Target, a type II toxin-antitoxin system VapC family toxin from Variovorax sp. KK3: MLDTDTLIYVYKRAGNCLARLGEHDDDDIAISSINLFELRFGIAKSTNRAQMEAYVNALRERYAILDFDEVASRHGAAIRAQLQSRGTPIGPYDILIAAVALAHDLTIVTRNTREFLRVPRLRVDNWHD

Starting design, a 63-residue minibinder: GISEMTLEEAFKFLFYLFAEEREAIRMGGKGAEKLAIVQQLLPEVIKHISDILEANNAEKDFQ

The two are predicted to dock like this:
């Protein structure tokens, strides 16, 4: 499952992210609706909205979009409680993203590895470096 | 051709070519002609995307 930063790196052809994407079958790639929200927020602020919309349209046509649903809500609640009790919080949107990834037993691909590795049992990869 | 594609068409074609490359590799020898064609097209579509984005300074939009 591709985090927002990884999706931006693919768009910018930064690091190894585009090449790494091309090494996976379509069925191995997922994007959460939370990550699409973050991309679209960037579109709303951008002077190049048409270009980013073109990218988002192409992503949605090819790759699975996963919603934050009832199963993900259980994972999200557990993550927040565990991290709060340990005094190691992560961003509120990162909790929701991690919850979707756990609900589907997916690896999160991000450059923000340090924060996501705080989530118990979450697999994390970095395609940029 | 690729040079006449819009940005949306080019990204869609890029992701399509990635899928075709994976399929061609799975086919082995039967996929060799497809693989050669796909591998010839991939750098061209990537360059076309880059030319569009760099001309419009699209990389600034994520700062």
């Amino acid at each position: 499952m591709l985090d927002t930063d990884t999706l931006i790196y693919v768009y910018k052809r930064a690091g190894n992210c585009l090449a790494r994407l091309g090494e996976h079958d379509d069925d191995d790639i997922a994007i959460s609706s939370i990550n699409l929200f973050e991309l679209r927020f960037g579109i709303a602020k951008s002077t190049n909205r048409a270009q980013m919309e073109a990218y988002v349209n192409a992503l949605r046509e090819r790759y699975a979009i996963l919603d934050f649903d009832e199963v993900a809500s259980r994972h999200g609640a557990a993550i927040r409680a565990q991290l709060q009790s340990r005094g190691t919080p992560i961003g509120p949107y990162d909790i929701l993203i991690a919850a979707v990834a756990l609900a589907h037993d997916l690896t999160i691909v991000t450059r923000n590895t340090r924060e996501f590795l705080r989530v118990p049992r979450l697999r994390v990869d970095n395609w940029h470096d | 051709g690729i040079s006449e594609m819009t940005l949306e068409e080019a990204f869609k074609f890029l992701f399509y070519l990635f899928a075709e490359e994976r399929e061609a590799i799975r086919m082995g020898g039967k996929g060799a002609e497809k693989l050669a064609i796909v591998q010839q097209l991939l750098p061209e579509v990537i360059k076309h995307i880059s030319d569009i984005l760099e001309a419009n300074n699209a990389e600034k939009d994520f700062q």

The site is largely helical. The binder's first helix lies across two stretches of the target, Leu18 to Asp25 and Gln51 to Tyr63, with three phenylalanines in the middle and charged residues to either side. Its second helix meets target Tyr11, Arg13, Leu18 and Gln51, and is followed by a C-terminal loop. All structures and binding outcomes here are computed, not measured. Every mutation is in the binder, and each mutant is compared with the parent sequence, the best design up to that point.

Problem: Say whether E8K with L53A raises predicted binding.

Solution: It doesn't; it lowers it sharply. In the parent sequence, first-helix Glu8 touches target Ala54 and hydrogen-bonds to Asn57, while second-helix Leu53 rests against target Tyr11 and Gln51. The mutant cannot be placed reliably, so neither the charge reversal nor the lost bulk can be singled out.

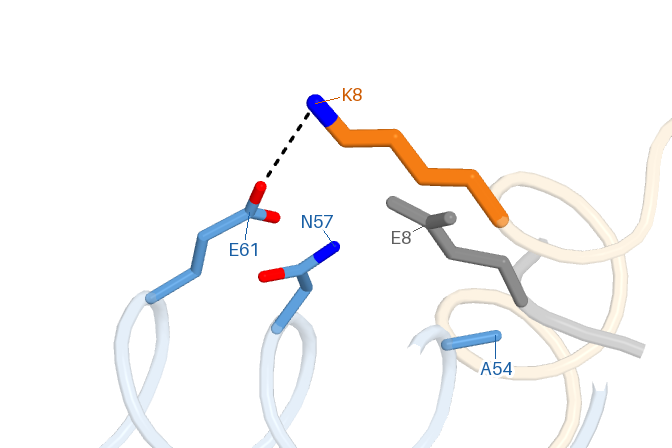
E8K near target Ala54, Asn57 and Glu61, with the old side chain gray, the new one orange and target residues blue. In every panel, a dashed line is a polar contact in that particular model; the description keeps to bonds found in a majority of the models.

Problem: S50Y with F62E would impair recognition of the target. True?

Solution: Not true; recognition is predicted to improve. Ser50, on the second helix, hydrogen-bonds to target Arg13. Tyrosine instead lies against target Arg13 and Leu18 and hydrogen-bonds to the Val10 backbone. Loop position 62 makes no lasting contact before or after, so the tyrosine is the likelier contributor. Both mutations enter the parent sequence.

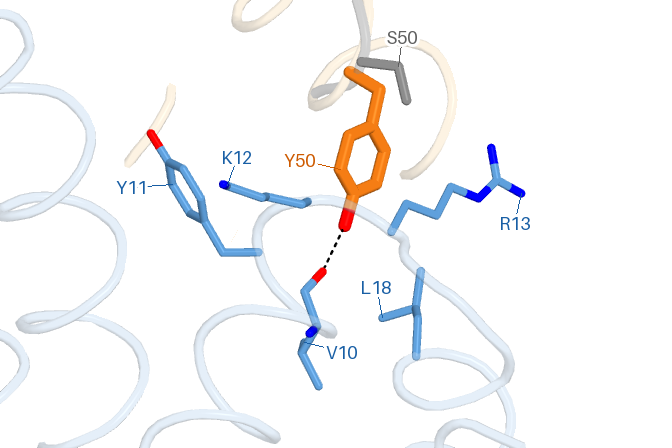
S50Y beside target Val10, Arg13 and Leu18.

Problem: Is L41Q with Y50S expected to be affinity-enhancing or affinity-reducing?

Solution: Expected to be reducing. Serine regains its hydrogen bond to target Arg13 but gives up the ring's packing and the bond to Val10. Second-helix position 41 has no stable target contact with either side chain, though an effect on the binder's fold is possible.

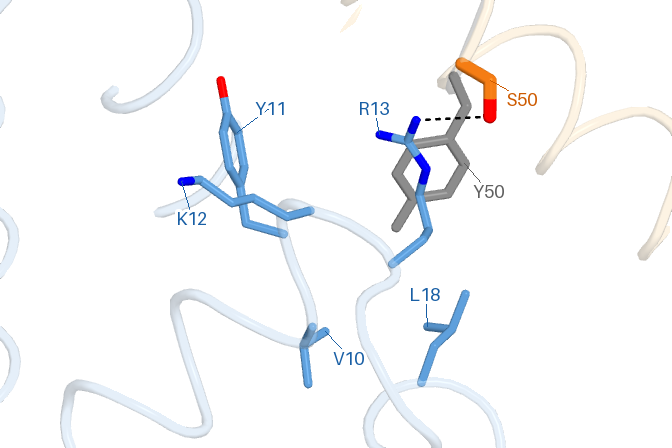
Y50S beside target Val10, Arg13 and Leu18.

Problem: R22F with K60P: good idea or bad idea for binding?

Solution: Bad idea; predicted binding drops steeply. First-helix Arg22 hydrogen-bonds to the target's Gly22 backbone and lies along Glu23, His24 and Asp25, while loop Lys60 hydrogen-bonds to target Thr47. Neither new side chain can donate such a bond, which may matter, but the mutant's placement is too uncertain to tell.

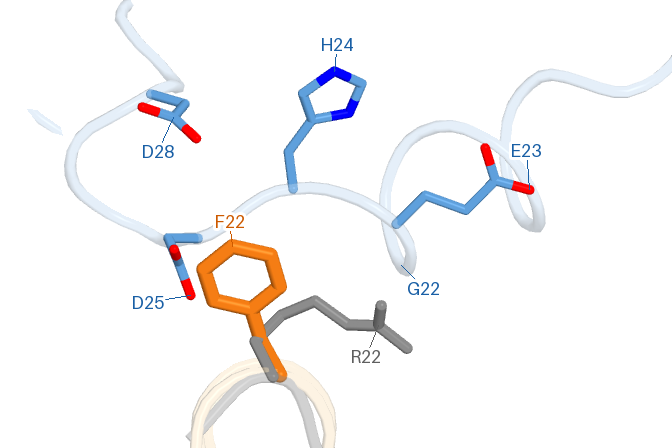
R22F, overlaid on the parent's pose, near target Gly22, Glu23, His24 and Asp25.

Problem: Say whether E62W raises predicted binding.

Solution: It does, by a wide margin. Glu62 has no settled partner, whereas tryptophan nestles among target Ile8, Tyr11, Leu39, Gly42, Ile43, Met52, Tyr55 and Val56 and hydrogen-bonds to the Leu39 backbone. Binder Asn56 also trades packing on target Gln51 for hydrogen bonds to Asn48 and Gln51, and binder Ala58 reaches target Tyr11. Filling this hydrophobic pocket probably anchors the loop. E62W joins the parent sequence.

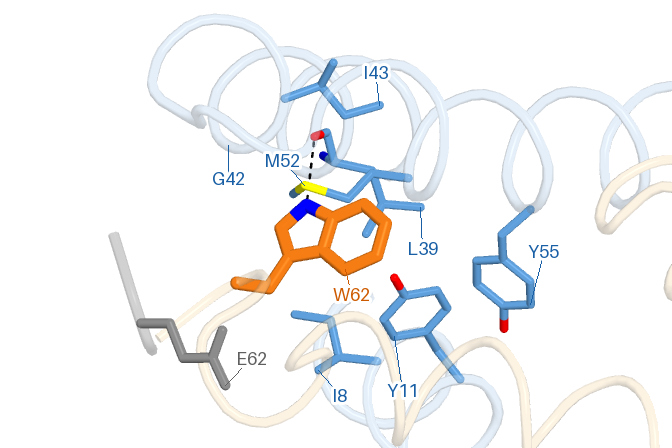
E62W, with the old binder overlaid on the new pose, among target Ile8, Tyr11, Leu39, Ile43 and Met52.

Problem: W62F would impair recognition of the target. True?

Solution: True, modelled recognition is impaired. Phenylalanine occupies the same pocket but misses target Gly42 and Val56, and it has no ring NH to offer the Leu39 backbone. Tryptophan's size and hydrogen bond plausibly account for its advantage.

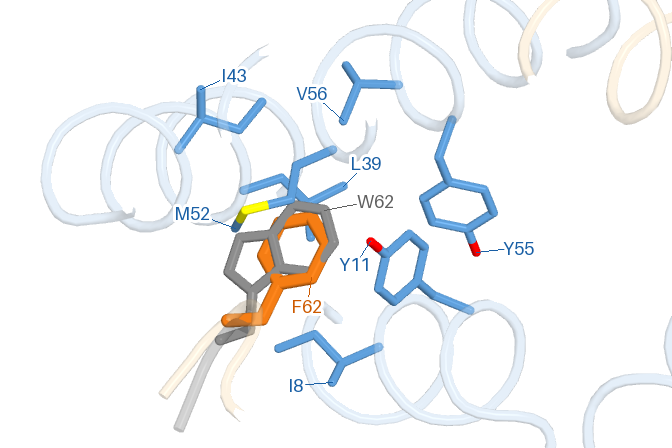
W62F among target Ile8, Tyr11, Leu39, Met52 and Val56.

Problem: Is E8D with L53M expected to enhance or reduce affinity?

Solution: Expected to reduce it greatly. The shorter Asp8 only grazes target Ala54 and loses Asn57, while Met53 keeps target Tyr11 but loses Gln51. Binder Leu7 also leaves target Ala54. Both helices seem to loosen, and either mutation could be responsible.

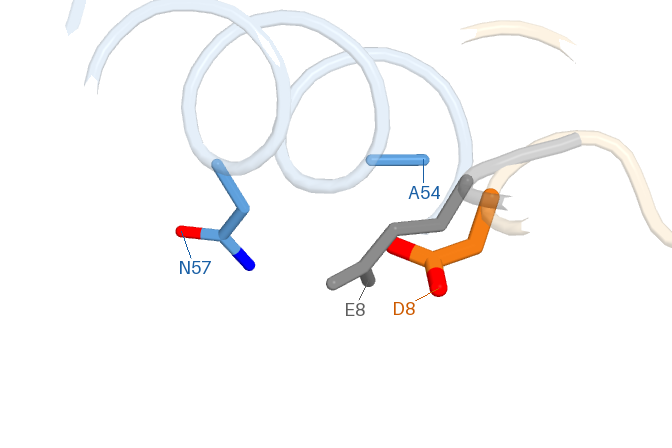
E8D beside target Ala54 and Asn57.

Problem: K12L with L53V: good idea or bad idea for binding?

Solution: Bad idea; computed binding falls. Leu12, on the first helix, still touches target Ala58 and Glu61 but cannot form lysine's salt bridge to the latter. The smaller Val53 loses target Gln51. Among other shifts, binder Glu8 loses its hydrogen bond to target Asn57. The two mutations' effects cannot be separated here.

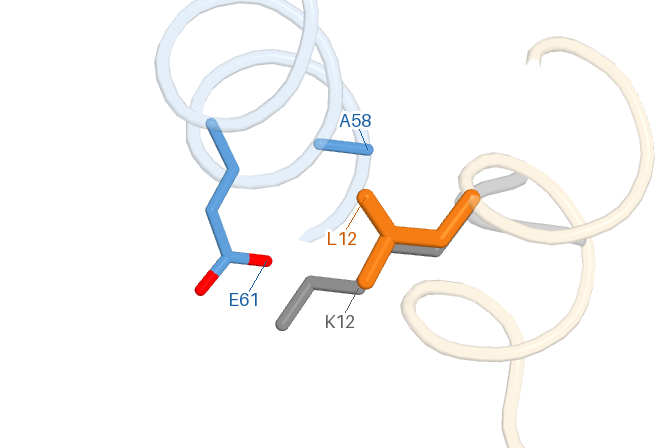
K12L beside target Ala58 and Glu61.

Problem: Say whether Y50D with W62F raises predicted binding.

Solution: It doesn't; it lowers it substantially. Asp50 forms a salt bridge with target Arg13 but abandons Val10 and Leu18. Phe62 retains only target Ile8, Leu39 and Met52, and the binder's loop sheds other contacts. W62F is already unfavorable alone, and the larger loss here suggests that Y50D adds to the cost.

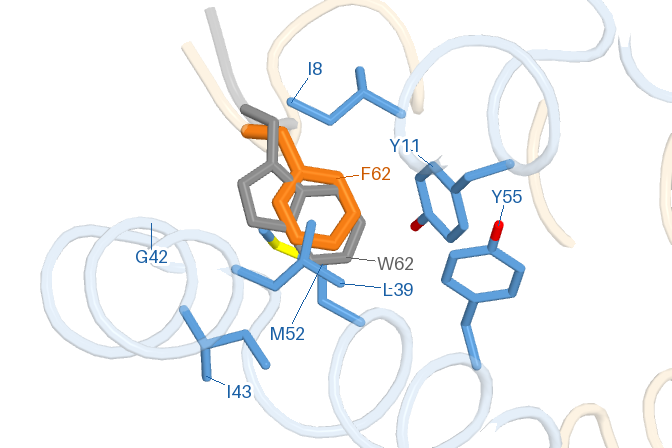
W62F among target Ile8, Tyr11, Leu39, Gly42 and Met52.

Problem: K12N would impair recognition of the target. True?

Solution: Not true; predicted recognition stays about level. Asparagine keeps contact with target Ala58 but loses the salt bridge to Glu61. Binder Phe11 also leaves target Tyr11, and binder Asn56 loses its bond to target Gln51. The salt bridge appears dispensable, which casts some suspicion on L53V in the K12L mutant. The parent sequence keeps lysine.

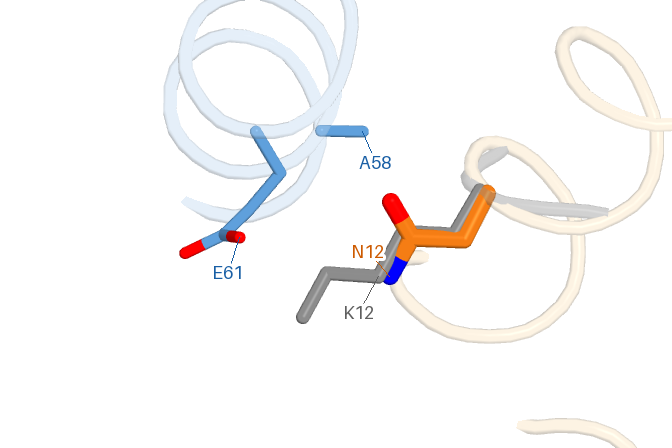
K12N beside target Ala58 and Glu61.

Problem: Is N56H with D61L expected to be affinity-enhancing or affinity-reducing?

Solution: Expected to be strongly reducing. In the binder's loop, Asp61 hydrogen-bonds to target Tyr11, Asn48 and Gln51, with a backbone bond to target Lys12. Leucine makes none of these bonds and merely rests on target Tyr11 and Met52. Second-helix His56 still bonds to target Gln51 but loses the backbone link to Asn48. Dismantling this polar network is the likely cause.

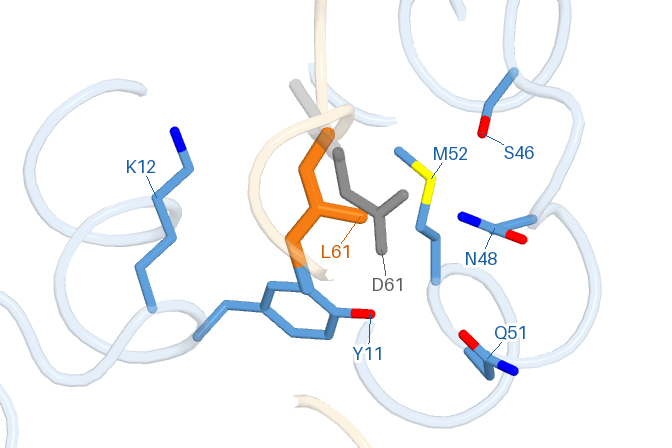
D61L among target Tyr11, Lys12, Asn48, Gln51 and Met52.

Problem: E8M: good idea or bad idea for binding?

Solution: Neither, really. Predicted binding holds steady. Methionine covers target Ala54 and Asn57 without glutamate's hydrogen bond, and binder Phe11 loses contact with target Tyr11. Reaching this surface may matter more than carrying a negative charge. Glu8 stays in the parent sequence.

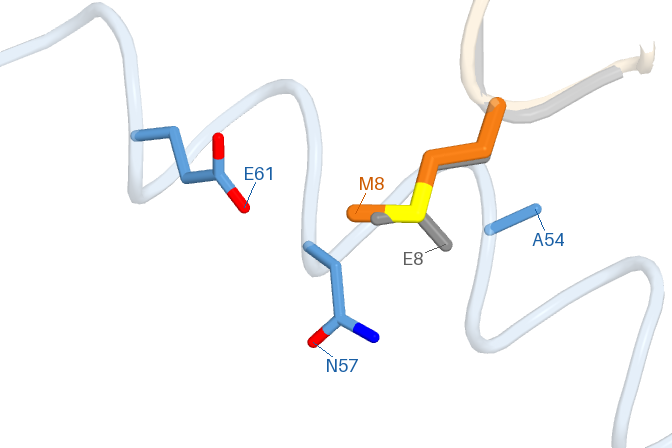
E8M near target Ala54, Asn57 and Glu61.

Problem: Say whether E8R with D61Y raises predicted binding.

Solution: It doesn't; it lowers it severely. Arg8 still lies against target Ala54 and Asn57, exchanging the hydrogen bond for a salt bridge to target Glu61. Binder Tyr61, however, only touches target Tyr11, and the hydrogen bonds made by binder Asp61, Asn56 and Glu59 disappear, although Trp62 gains a backbone bond to target Lys12. The loop mutation seems the likelier cause, but it is not tested alone.

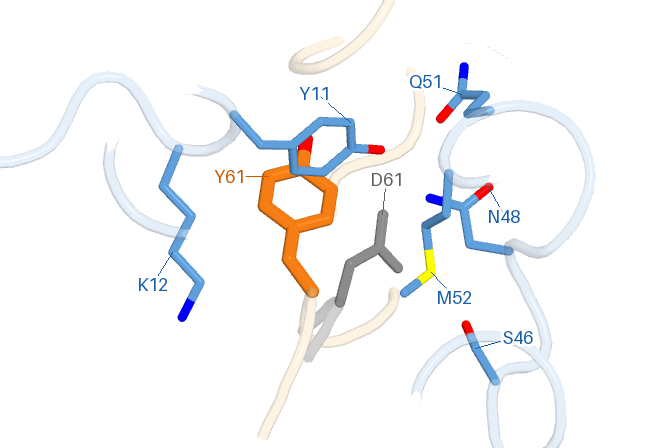
D61Y among target Tyr11, Lys12, Asn48 and Gln51.

Problem: F18Y would impair recognition of the target. True?

Solution: Not true; modelled recognition is about the same. First-helix Phe18 sits against target Leu18, Leu21 and Gly22. Tyrosine adds a hydrogen bond to the Leu18 backbone but loses Leu21, perhaps an even trade. The mutation is not carried forward.

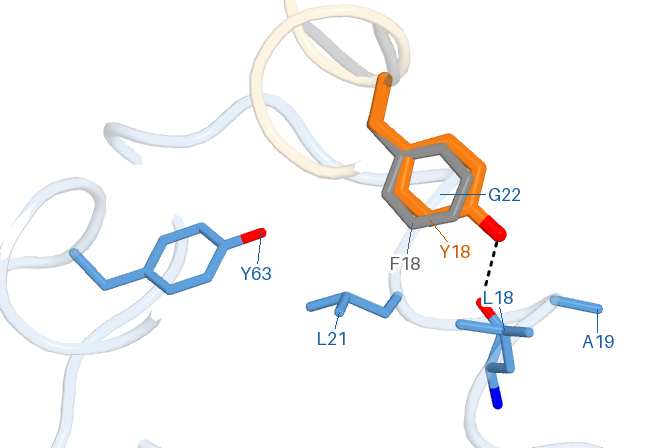
F18Y beside target Leu18, Leu21 and Gly22.

Problem: Is F15V with F18M expected to enhance or reduce affinity?

Solution: Expected to reduce it sharply. First-helix Phe15 fits among target Leu21, Tyr55, Ala58, Leu59, Arg62 and Tyr63, next to the patch covered by binder Phe18. Removing both rings probably strips away central hydrophobic packing, though no dependable complex emerges to show the new contacts.

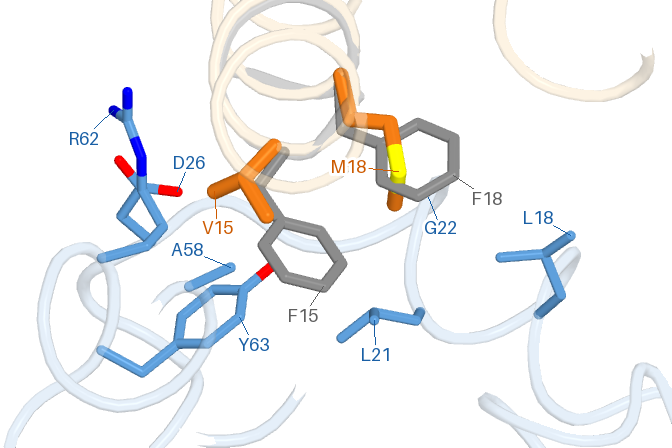
F15V and F18M, overlaid on the parent's pose, near target Leu18, Leu21, Ala58 and Tyr63.

Problem: F15V alone: good idea or bad idea for binding?

Solution: Bad idea; predicted binding plunges even with binder Phe18 intact, and the binder again has no well-defined position. Valine is probably too short to fill the space the ring occupies, and its branched side chain is less suited to a helix.

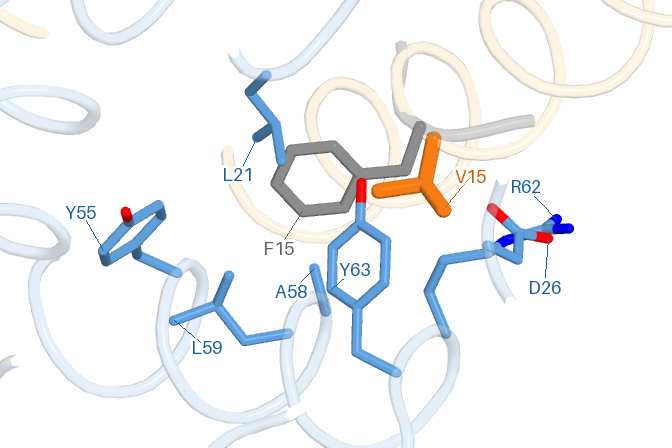
F15V, overlaid on the parent's pose, among target Leu21, Tyr55, Leu59 and Tyr63.

Problem: Say whether F15Y raises predicted binding.

Solution: It doesn't; it lowers it drastically. Tyrosine adds only a hydroxyl, yet the mutant has no trustworthy fit to the target. The pocket around target Leu21, Leu59 and Tyr63 may lack room for that group, or a partner to compensate for burying it.

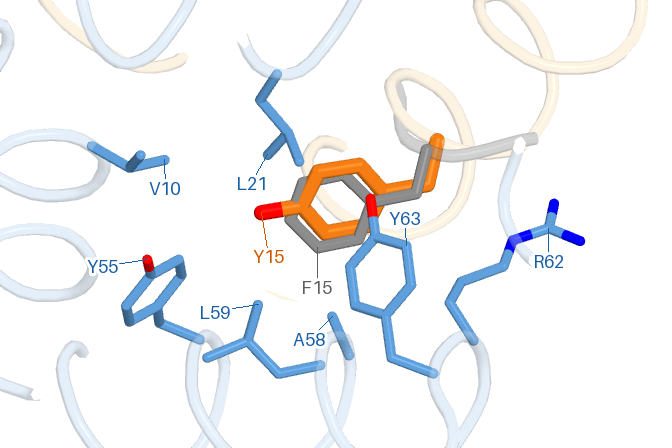
F15Y among target Leu21, Tyr55, Leu59 and Tyr63.

Problem: Y50D alone would impair recognition of the target. True?

Solution: True, predicted recognition is badly impaired. Aspartate gains a salt bridge to target Arg13 but loses the Val10 bond and Leu18 packing. Despite some new packing by binder Leu53 and Asn56, binder Asp61 loses its bond to target Gln51 and Trp62 slips from target Val56. Pairing charges appears a poor substitute for the ring.

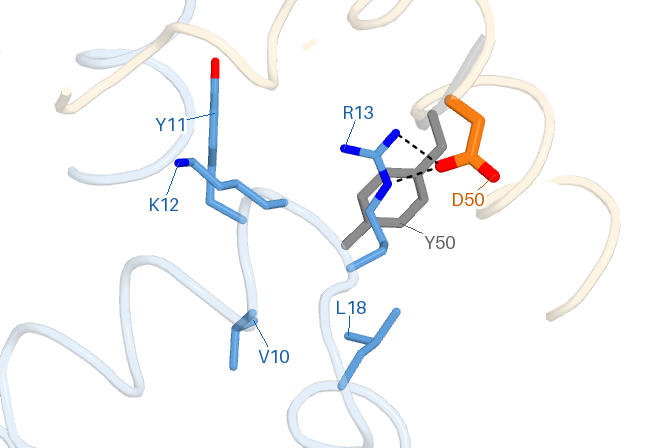
Y50D beside target Val10, Arg13 and Leu18.

Problem: Is R22W with E59D expected to be affinity-enhancing or affinity-reducing?

Solution: Expected to be reducing. Trp22 touches target His24 and Asp25 but loses Glu23 and the bond to the Gly22 backbone. Loop Asp59 preserves the backbone bond to target Lys12. The contacts therefore point tentatively to position 22, where arginine suits an acidic stretch of the target.

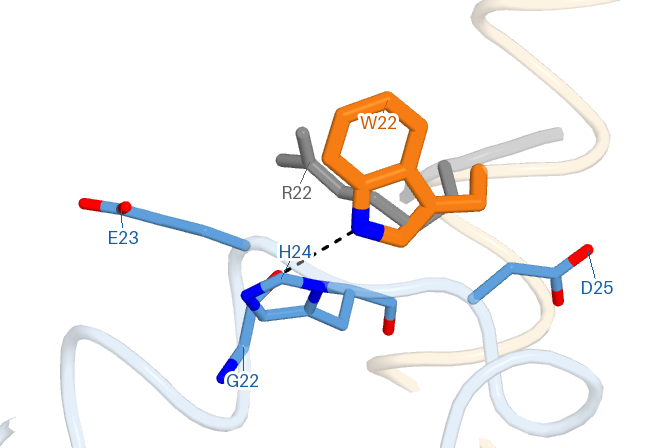
R22W beside target Gly22, Glu23, His24 and Asp25.

The best design carries S50Y and F62W, the latter reached by way of glutamate. It is predicted to bind far better than the starting design, with a confidently modelled interface.

Final sequence: GISEMTLEEAFKFLFYLFAEEREAIRMGGKGAEKLAIVQQLLPEVIKHIYDILEANNAEKDWQ

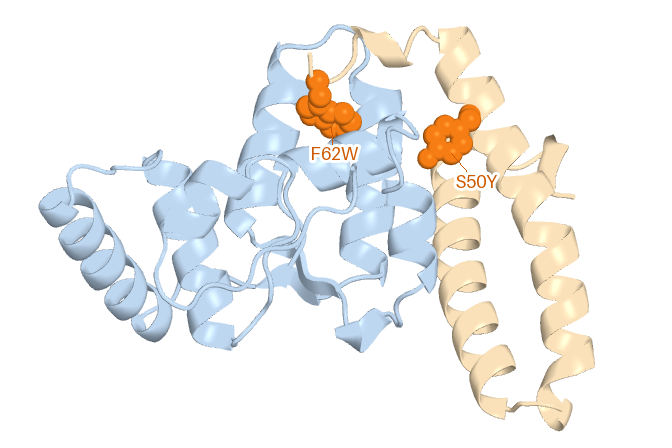
The final complex, with the target pale blue, the binder pale orange and side chains that differ from the start as orange spheres.

For this target, the predictions favor three aromatic anchors on the binder. Position 15 calls for phenylalanine, since both valine and tyrosine fare much worse. Position 50 favors tyrosine, spanning target Arg13 and Leu18 and bonding to the Val10 backbone. Position 62 favors tryptophan, which fills the pocket around target Leu39 and Met52 more fully than phenylalanine.

Support for the surrounding binder positions comes from paired mutations and is less certain. It favors keeping Asp61 and Asn56 for their hydrogen bonds, Leu53 for its packing, and Arg22 against the acidic stretch. There is more freedom at positions 8, 12 and 18, where methionine, asparagine and tyrosine, respectively, each leave predicted binding about unchanged.

The predictions argue against shrinking an anchor, adding a hydroxyl at position 15, trading the ring at position 50 for a salt bridge, or replacing the loop's Asp61 with a bulky side chain.